The target is a SinR family protein from Comamonadaceae: MNKILFGYDLNKQGQDYAALIKRIQATFPNYWHCLDSTWIVETPSSATQVRDWLSPLIDSNDELFVVDITGKQAAWKGFTGTCSSWLSDNL

The starting binder is a nanobody (VHH), numbered sequentially along its chain: QVQLQESGGGLVQAGGSLRLSCAASGSVSLITMIGWYRQAPGKEREFVAAIIDGVEKKYRDSVKGRFTISRDNAKNTVYLQMNSLKPEDTAVYYCAAFIGLGGLIANYWGQGTQVTVSS

The predicted pose of the binder on its target:
């Protein structure tokens, strides 16, 4: 299983962020979304597959970055509760 | 499994039109997104247009107003009507279909069809 981090910058107001969030949550059972526009998902899929899957869900002038962080060290600050414990348990 | 077969590419003069077709077969009822990507020489593959959940249409900004995606559910075929073509639209166009289940994204790609727009 890979840990894929992705972040987006959505430039159009009125974009249905709830629909994007709902679709990501429905597709990836094990996810982290404790930053506004940053996710970590568990998936057997590659960063390229995730990028191509996300591209139709955002506008073409939106920015998207996708990276496979499997097995890489992580550090964080300020998260509490499940936001922090998820990172400890999954990263 | 999903199989995708593109057709309709070719050489056309700037300002002209082409219609691409993508025939889908196999597990087509599981497809949640289907559409078109393109790749020009030396560039990354980029999103062009897609139909999401069978109803919502999305377009790359540079093609809005010129390209129209549509589908024929009876034929399991998706079309890309390309009008007012420009030399920068020159690329190999790929049909892509996506199934998302239990954390797995299954991406299916056709072999591509060349579109060349001469100035």
């Amino acid at each position: 299983m890979n840990k894929i981090l992705f972040g987006y910058d959505l430039n159009k107001q009125g974009q249905d962020y709830a629909a994007l969030i709902k679709r990501i949550q429905a597709t990836f059972p094990n996810y982290w979304h404790c930053l506004d526009s940053t996710w970590i998902v568990e998936t057997p899929s590659s960063a390229t597959q995730v990028r191509d899957w996300l591209s139709p869900l955002i506008d073409s002038n939106d920015e998207l970055f996708v990276v496979d962080i499997t097995g890489k060290q992580a550090a964080w600050k300020g998260f509490t509760g499940t936001c922090s414990s998820w990172l400890s348990d999954n990263l | 499994q999903v199989q995708l077969q593109e057709s309709g590419g070719g050489l056309v003069q700037a300002g002209g039109s082409l219609r691409l077709s993508c025939a889908a077969s196999g597990s087509v009822s599981l497809i949640t997104m289907i559409g078109w990507y393109r790749q020009a020489p030396g560039k990354e593959r980029e999103f062009v247009a897609a139909i999401i959940d069978g109803v919502e249409k999305k377009y790359r900004d540079s093609v809005k107003g010129r390209f129209t995606i549509s589908r024929d559910n009876a034929k399991n075929t998706v079309y890309l009507q390309m009008n007012s073509l420009k030399p920068e639209d020159t690329a190999v166009y790929y049909c892509a279909a996506f199934i998302g289940l239990g954390g797995l994204i299954a991406n299916y790609w056709g072999q591509g069809t060349q579109v060349t727009v001469s100035s």

All structures and effects here are computational: a prediction, not an assay, decides how each variant ranks.

## Step 1: Ile105Leu

Ile105Leu, in the binder's CDR3 loop, ranks about the same as the starting design, which remains the current lead. Ile105 rests against a hydrophobic patch formed by target Phe28, Val50 and Trp53, and its backbone hydrogen-bonds to target Ser45. Leucine keeps all of this and adds some packing against Ser45. The two side chains are equal in size and differ in branching, a difference the patch appears to tolerate.

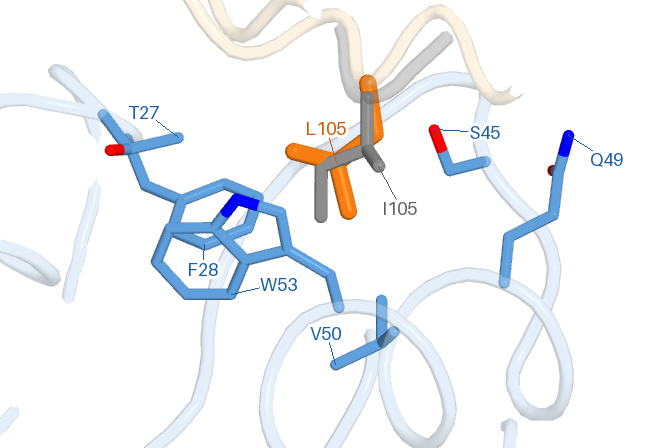
Ile105Leu, with the old side chain in gray, the new one in orange, and target residues including Phe28, Val50 and Trp53 in blue. These views use one predicted model apiece and draw its polar contacts as dashes; the text follows the consensus of the predictions, so the two can differ.

## Step 2: Gly100Val and Leu104Thr

The CDR3 substitutions Gly100Val and Leu104Thr are together favored by the calculation, and both are carried forward in the current lead. Gly100 only grazes target Thr27, whereas valine has a nonpolar side chain that reaches both Thr27 and target Trp53. Thr104 lies against target Pro44, as leucine did. Elsewhere, binder Met33 loses contact with target Leu57, and binder Asn107 loses its hydrogen bond to the backbone of target Gln49. The added packing at position 100 is a plausible source of the gain, but this step cannot separate the two substitutions.

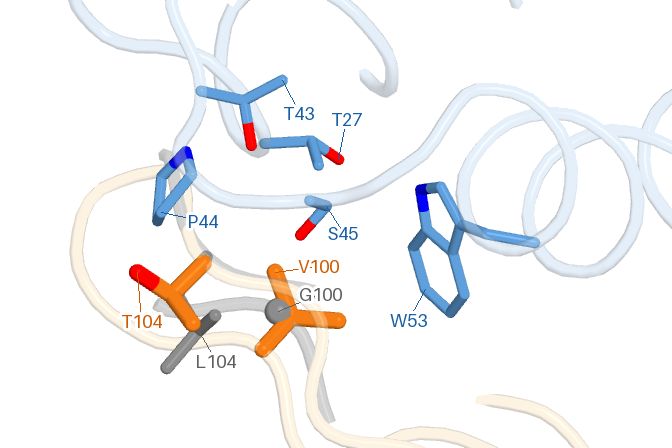
Gly100Val and Leu104Thr beside target Thr27, Pro44 and Trp53.

## Step 3: Gly103Gln and Asn107Tyr

With Gly103Gln and Asn107Tyr in CDR3, the design ranks far worse than the current lead. Gly103 hydrogen-bonds through its backbone to target Thr43 and to the backbone of target Thr27. Glutamine loses the Thr27 bond, although it reaches target Met1 and Pro29 and bonds to the backbone of target Glu42. Tyr107 leans on target Gln49 without the hydrogen bond that asparagine makes. Binder Val100 also comes away from target Trp53, and binder Trp109 from target Asp52. The new contacts seem a poor exchange for the old, though either substitution could be responsible.

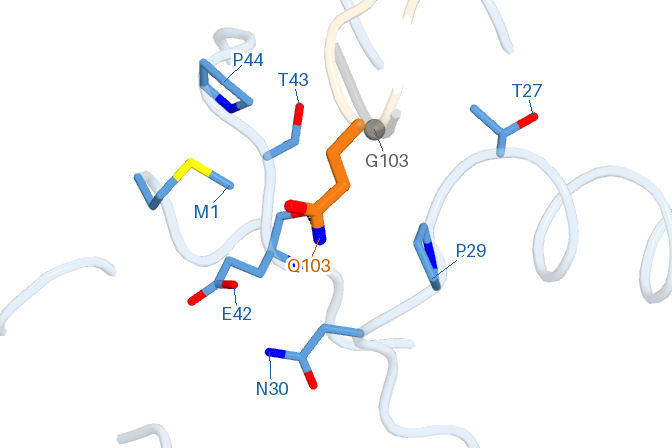
Gly103Gln among target Met1, Thr27, Pro29, Glu42 and Thr43.

## Step 4: Gly103Leu

Gly103Leu on its own is predicted to bind more weakly and is not kept. Like glutamine, leucine touches target Met1 and Pro29 and retains the bond to target Thr43, but gives up the backbone pairing with target Thr27. Binder Val100 and Thr104 lose their packing against target Trp53 and Pro44, respectively, and new hydrogen bonds elsewhere do not compensate. A reasonable inference is that glycine, having no side chain, lets the loop settle against the target in a way that larger residues prevent.

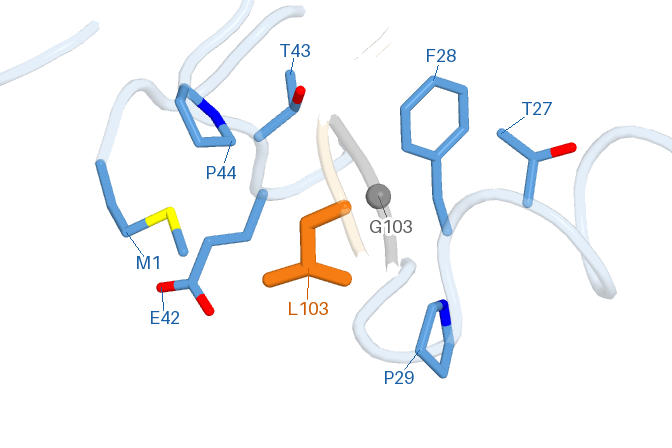
Gly103Leu near target Met1, Thr27, Pro29 and Thr43.

## Step 5: Lys58Val

The calculation is indifferent to Lys58Val in CDR2, so the current lead stands. Lysine makes only glancing contact with target Pro56, while valine sits against its ring. A small nonpolar side chain suits proline chemically, but this extra contact brings no evident benefit.

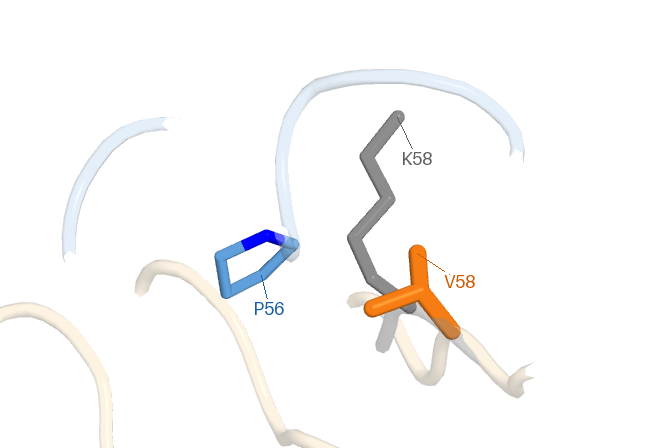
Lys58Val next to target Pro56.

## Step 6: Met33Trp and Lys58Val

Combining Met33Trp in CDR1 with Lys58Val is expected to hurt, and neither is retained. Met33 lies across Trp53 and Pro56 on a target helix. Tryptophan keeps the Trp53 contact but trades Pro56 for target Leu57, and this time Val58 hardly reaches Pro56. The salt bridge from binder Glu44 to target Arg51 disappears, as does the contact between binder Val100 and target Trp53. Since Lys58Val alone is neutral, tryptophan is the likelier cause, perhaps because its rigid bulk changes how the binder sits on the helix.

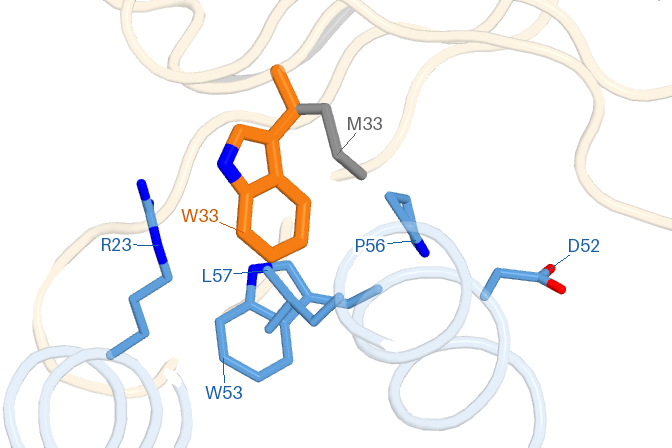
Met33Trp with target Trp53, Pro56 and Leu57.

## Step 7: Met33Ile and Thr104Leu

Met33Ile with Thr104Leu leaves the ranking essentially unchanged, and the current lead stays. Isoleucine touches target Pro56 and Leu57, where methionine touches target Trp53 and Pro56. Leu104, the starting residue, meets target Pro44 just as threonine does. Unless the two effects cancel, position 33 accepts another medium-sized hydrophobic residue, and the gain in step 2 probably owes more to Val100 than to Thr104.

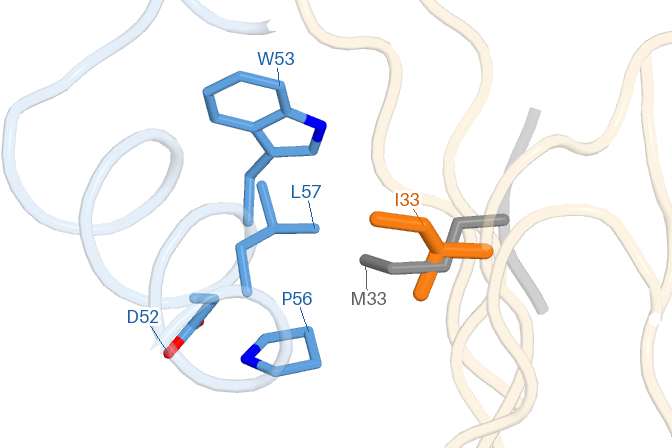
Met33Ile alongside target Trp53, Pro56 and Leu57.

## Step 8: Thr32Val and Phe98Trp

Thr32Val in CDR1 and Phe98Trp in CDR3 are strongly disfavored as a pair and are dropped. Locally, little changes: position 32 still touches target Trp53, and position 98 still covers target Asp52 and Trp53. The losses are in the binder's framework, where Tyr37 stops packing against target Asp52, Phe47 leaves target Ser55, and Asp61 loses its backbone hydrogen bond to target Ser60. Binder Ile105 gains a contact with target Ser45. The larger ring at 98 may wedge the framework away from the target, although a cost from Val32 cannot be excluded.

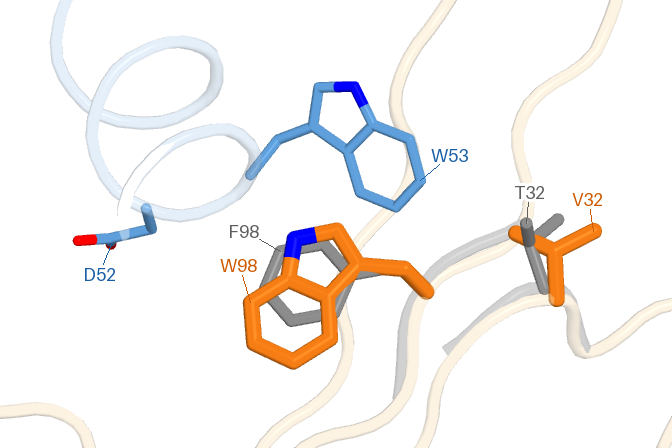
Thr32Val and Phe98Trp beside target Asp52 and Trp53.

## Step 9: Gly103Pro and Ile105Trp

The variant carrying Gly103Pro and Ile105Trp ranks worse and is set aside. Proline has no backbone NH and restricts the loop's shape, and here it makes no lasting contact, so glycine's bonds to target Thr27 and Thr43 vanish. Trp105 spreads over target Thr27, Phe28, Pro44, Ser45 and Trp53 and hydrogen-bonds to Ser45. However, it lacks isoleucine's contact with target Val50 and its backbone bonds to target Ser45 and Gln49. Binder Val100 again loses target Trp53, as with every replacement of Gly103, which suggests a displaced loop. The share due to each substitution is unresolved.

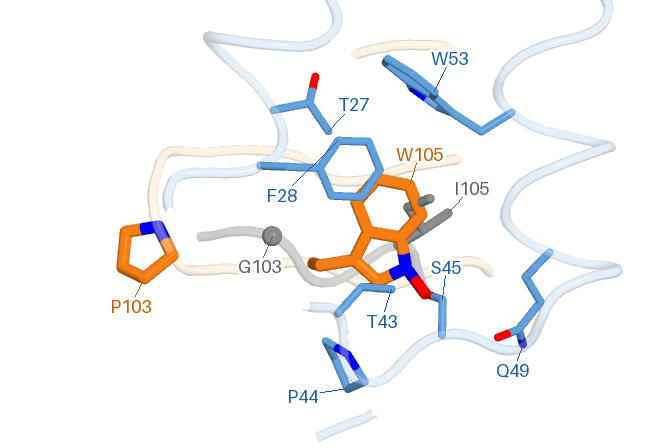
Gly103Pro and Ile105Trp with target Thr27, Phe28, Thr43, Ser45 and Trp53.

## Step 10: Gly102His

Gly102His in CDR3 is expected neither to help nor to hurt, and the current lead keeps its glycine. Both residues merely brush target Thr27 and Pro29. Adjacent glycines can evidently play different roles, since position 102 accepts a bulky side chain that finds little to interact with.

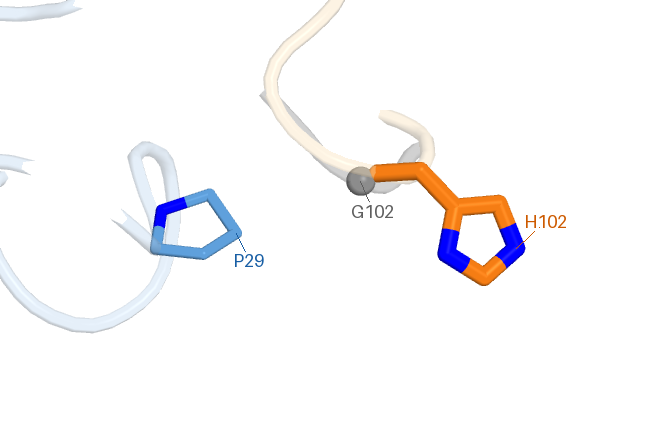
Gly102His near target Pro29.

## Step 11: Val100Thr and Thr104Asp

Val100Thr together with Thr104Asp ranks level with the current lead and does not replace it. Threonine has nearly the shape of valine and preserves the contacts with target Thr27 and Trp53, so filling this space may matter more than being strictly nonpolar. Asp104 stays against target Pro44 and adds a hydrogen bond to target Ser45. Such a bond need not bring a net gain, because polar groups give up bonds to water to form it.

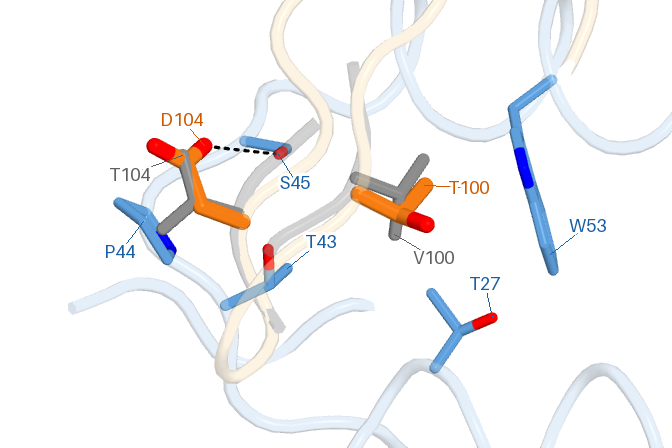
Val100Thr and Thr104Asp with target Thr27, Pro44, Ser45 and Trp53.

## Step 12: Asp53Trp

Weaker binding is predicted for Asp53Trp in CDR2, so the aspartate stays. Binder Asp53 forms a salt bridge with Arg23 on a target helix, whereas the uncharged tryptophan scarcely meets that arginine. With no other contacts changing, loss of the charge pair is the simplest explanation.

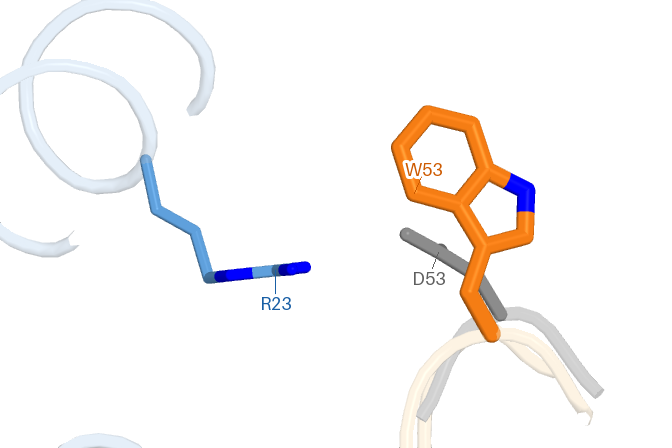
Asp53Trp beside target Arg23.

## Step 13: Ile105Leu

Ile105Leu, now made in a design containing Val100 and Thr104, again makes no appreciable difference to the ranking and is not adopted. Leucine preserves the packing with target Phe28, Val50 and Trp53 and the backbone bonds to target Ser45 and Gln49. Contacts appear elsewhere, including binder Met33 with target Leu57 and a hydrogen bond from binder Lys58 to the backbone of target Pro56. More contacts do not automatically mean a better rank.

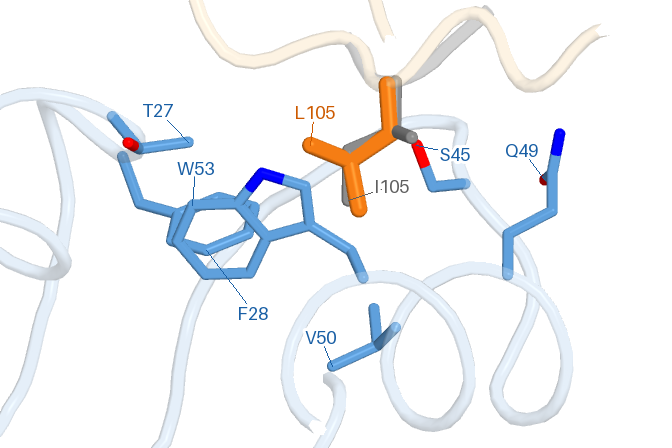
Ile105Leu among target Phe28, Ser45, Gln49, Val50 and Trp53.

## Step 14: Ile52Asp

Ile52Asp in CDR2 comes out about even, leaving the current lead in place. Binder Ile52 only skims target Arg23, Pro56 and Leu57. The new aspartate forms a salt bridge with Arg23, but binder Asp53 loses its own, and binder Met33 slips off target Trp53. The arginine has in effect changed partners, which may be why nothing is gained.

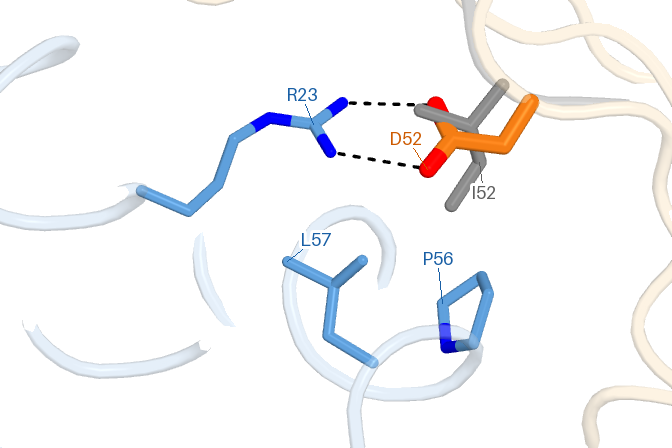
Ile52Asp with target Arg23, Pro56 and Leu57.

## Step 15: Asn107Asp

The Asn107Asp variant is predicted to bind more tightly and becomes the current lead. Aspartate, almost identical in shape to asparagine, keeps the hydrogen bond to target Gln49 and now also nestles against that residue. Nearby, binder Ile105 gains packing with target Ser45 and Gln49, while binder Asp61 loses a hydrogen bond to target Ser60. A closer fit of CDR3 could account for the improvement. Charge does not obviously explain it, because the new carboxylate lies near the similarly negative target Asp52.

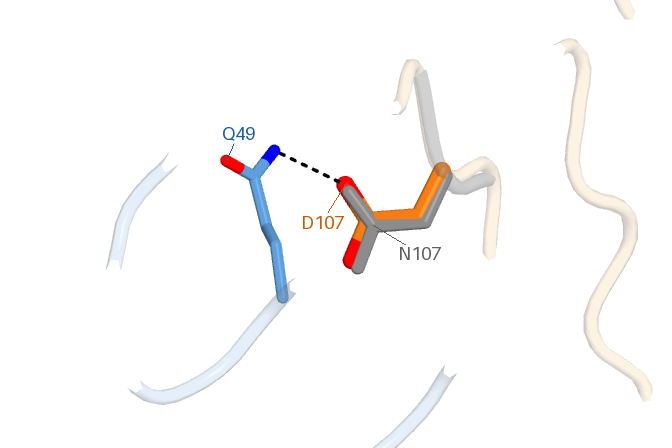
Asn107Asp next to target Gln49.

## Step 16: Thr104Leu and Asp107Gln

The calculation disfavors Thr104Leu with Asp107Gln, and the current lead is unchanged. Leu104 keeps the contact with target Pro44. Gln107 still lies against target Gln49 but now bonds to its backbone. Meanwhile, binder Ile105 loses its own backbone bond to Gln49 and its packing against that residue and target Ser45. Because Leu104 appears tolerated in step 7, suspicion falls on the longer glutamine, though neither step tests these substitutions alone.

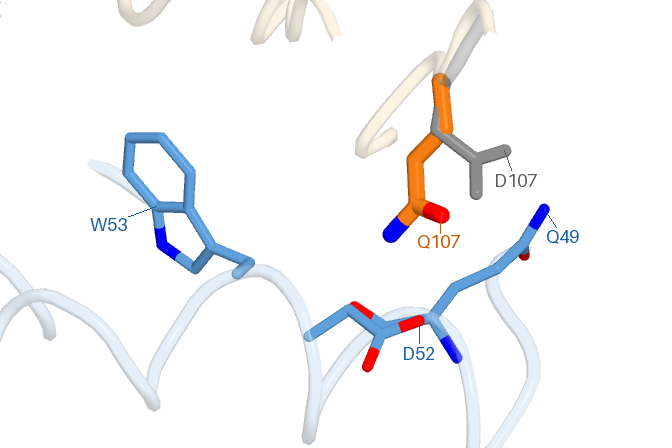
Asp107Gln with target Gln49, Asp52 and Trp53.

## Step 17: Phe98Arg and Gly102Tyr

Phe98Arg paired with Gly102Tyr ranks far worse and is not carried forward. In the current lead, Phe98 covers target Asp52 and Trp53, while Gly102 is only loosely near target Thr27 and Pro29. The prediction cannot place this variant reliably on the target, so there are no new contacts to interpret. Since position 102 accepts histidine, replacing the aromatic ring at 98 with a charged side chain is the more plausible cause, but that remains an inference.

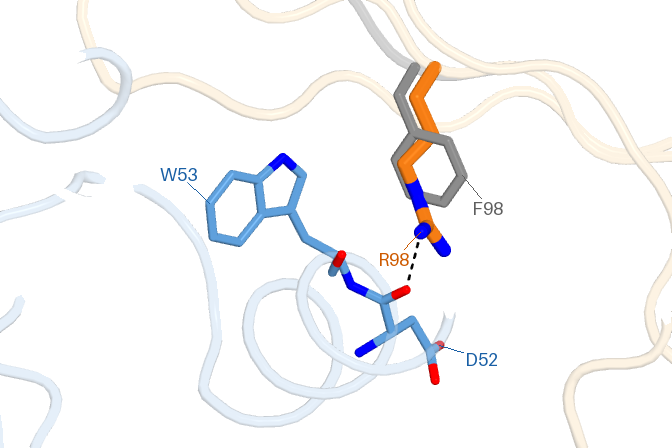
Phe98Arg with target Asp52 and Trp53.

## The best-ranked design

The best design of the series carries Gly100Val, Leu104Thr and Asn107Asp, and it ranks far better than the start, with a confidently predicted interface. Its sequence is: QVQLQESGGGLVQAGGSLRLSCAASGSVSLITMIGWYRQAPGKEREFVAAIIDGVEKKYRDSVKGRFTISRDNAKNTVYLQMNSLKPEDTAVYYCAAFIVLGGTIADYWGQGTQVTVSS

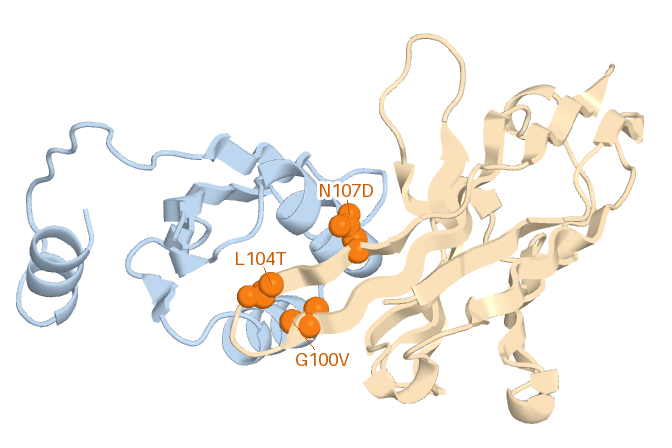
The final complex, with the target in pale blue, the binder in pale orange, and the side chains from Gly100Val, Leu104Thr and Asn107Asp as orange spheres.

## What this target wants from a binder

The predictions favor a binder that surrounds target Trp53 with well-fitting, mostly nonpolar side chains, supplied here by Thr32, Met33, Phe98, Val100 and Ile105. Isoleucine or leucine serves at binder position 105. Paired substitutions suggest methionine or isoleucine at 33, valine or threonine at 100, and keeping phenylalanine at 98.

Along the rest of CDR3, the calculation prefers glycine at 103, whose backbone bonds to target Thr27 and Thr43, and a short aspartate at 107 against target Gln49. In CDR2, it favors an acidic partner for target Arg23. The binder's framework also takes part, although these positions are not varied: Glu44 and Arg45 form salt bridges with target Arg51 and Asp52, respectively, Tyr37 and Trp109 meet target Asp52, and Phe47 covers target Ser55 and Pro56. Binder positions 52, 58, 102 and 104 appear more permissive.

The predictions argue against adding a side chain at 103 or leaving target Arg23 without its salt bridge. With less certainty, because the substitutions come in pairs, they also argue against tryptophan at 33, 98 or 105, arginine at 98, and longer residues at 107. Extra bulk that reaches new target residues while loosening existing contacts is generally expected to hurt.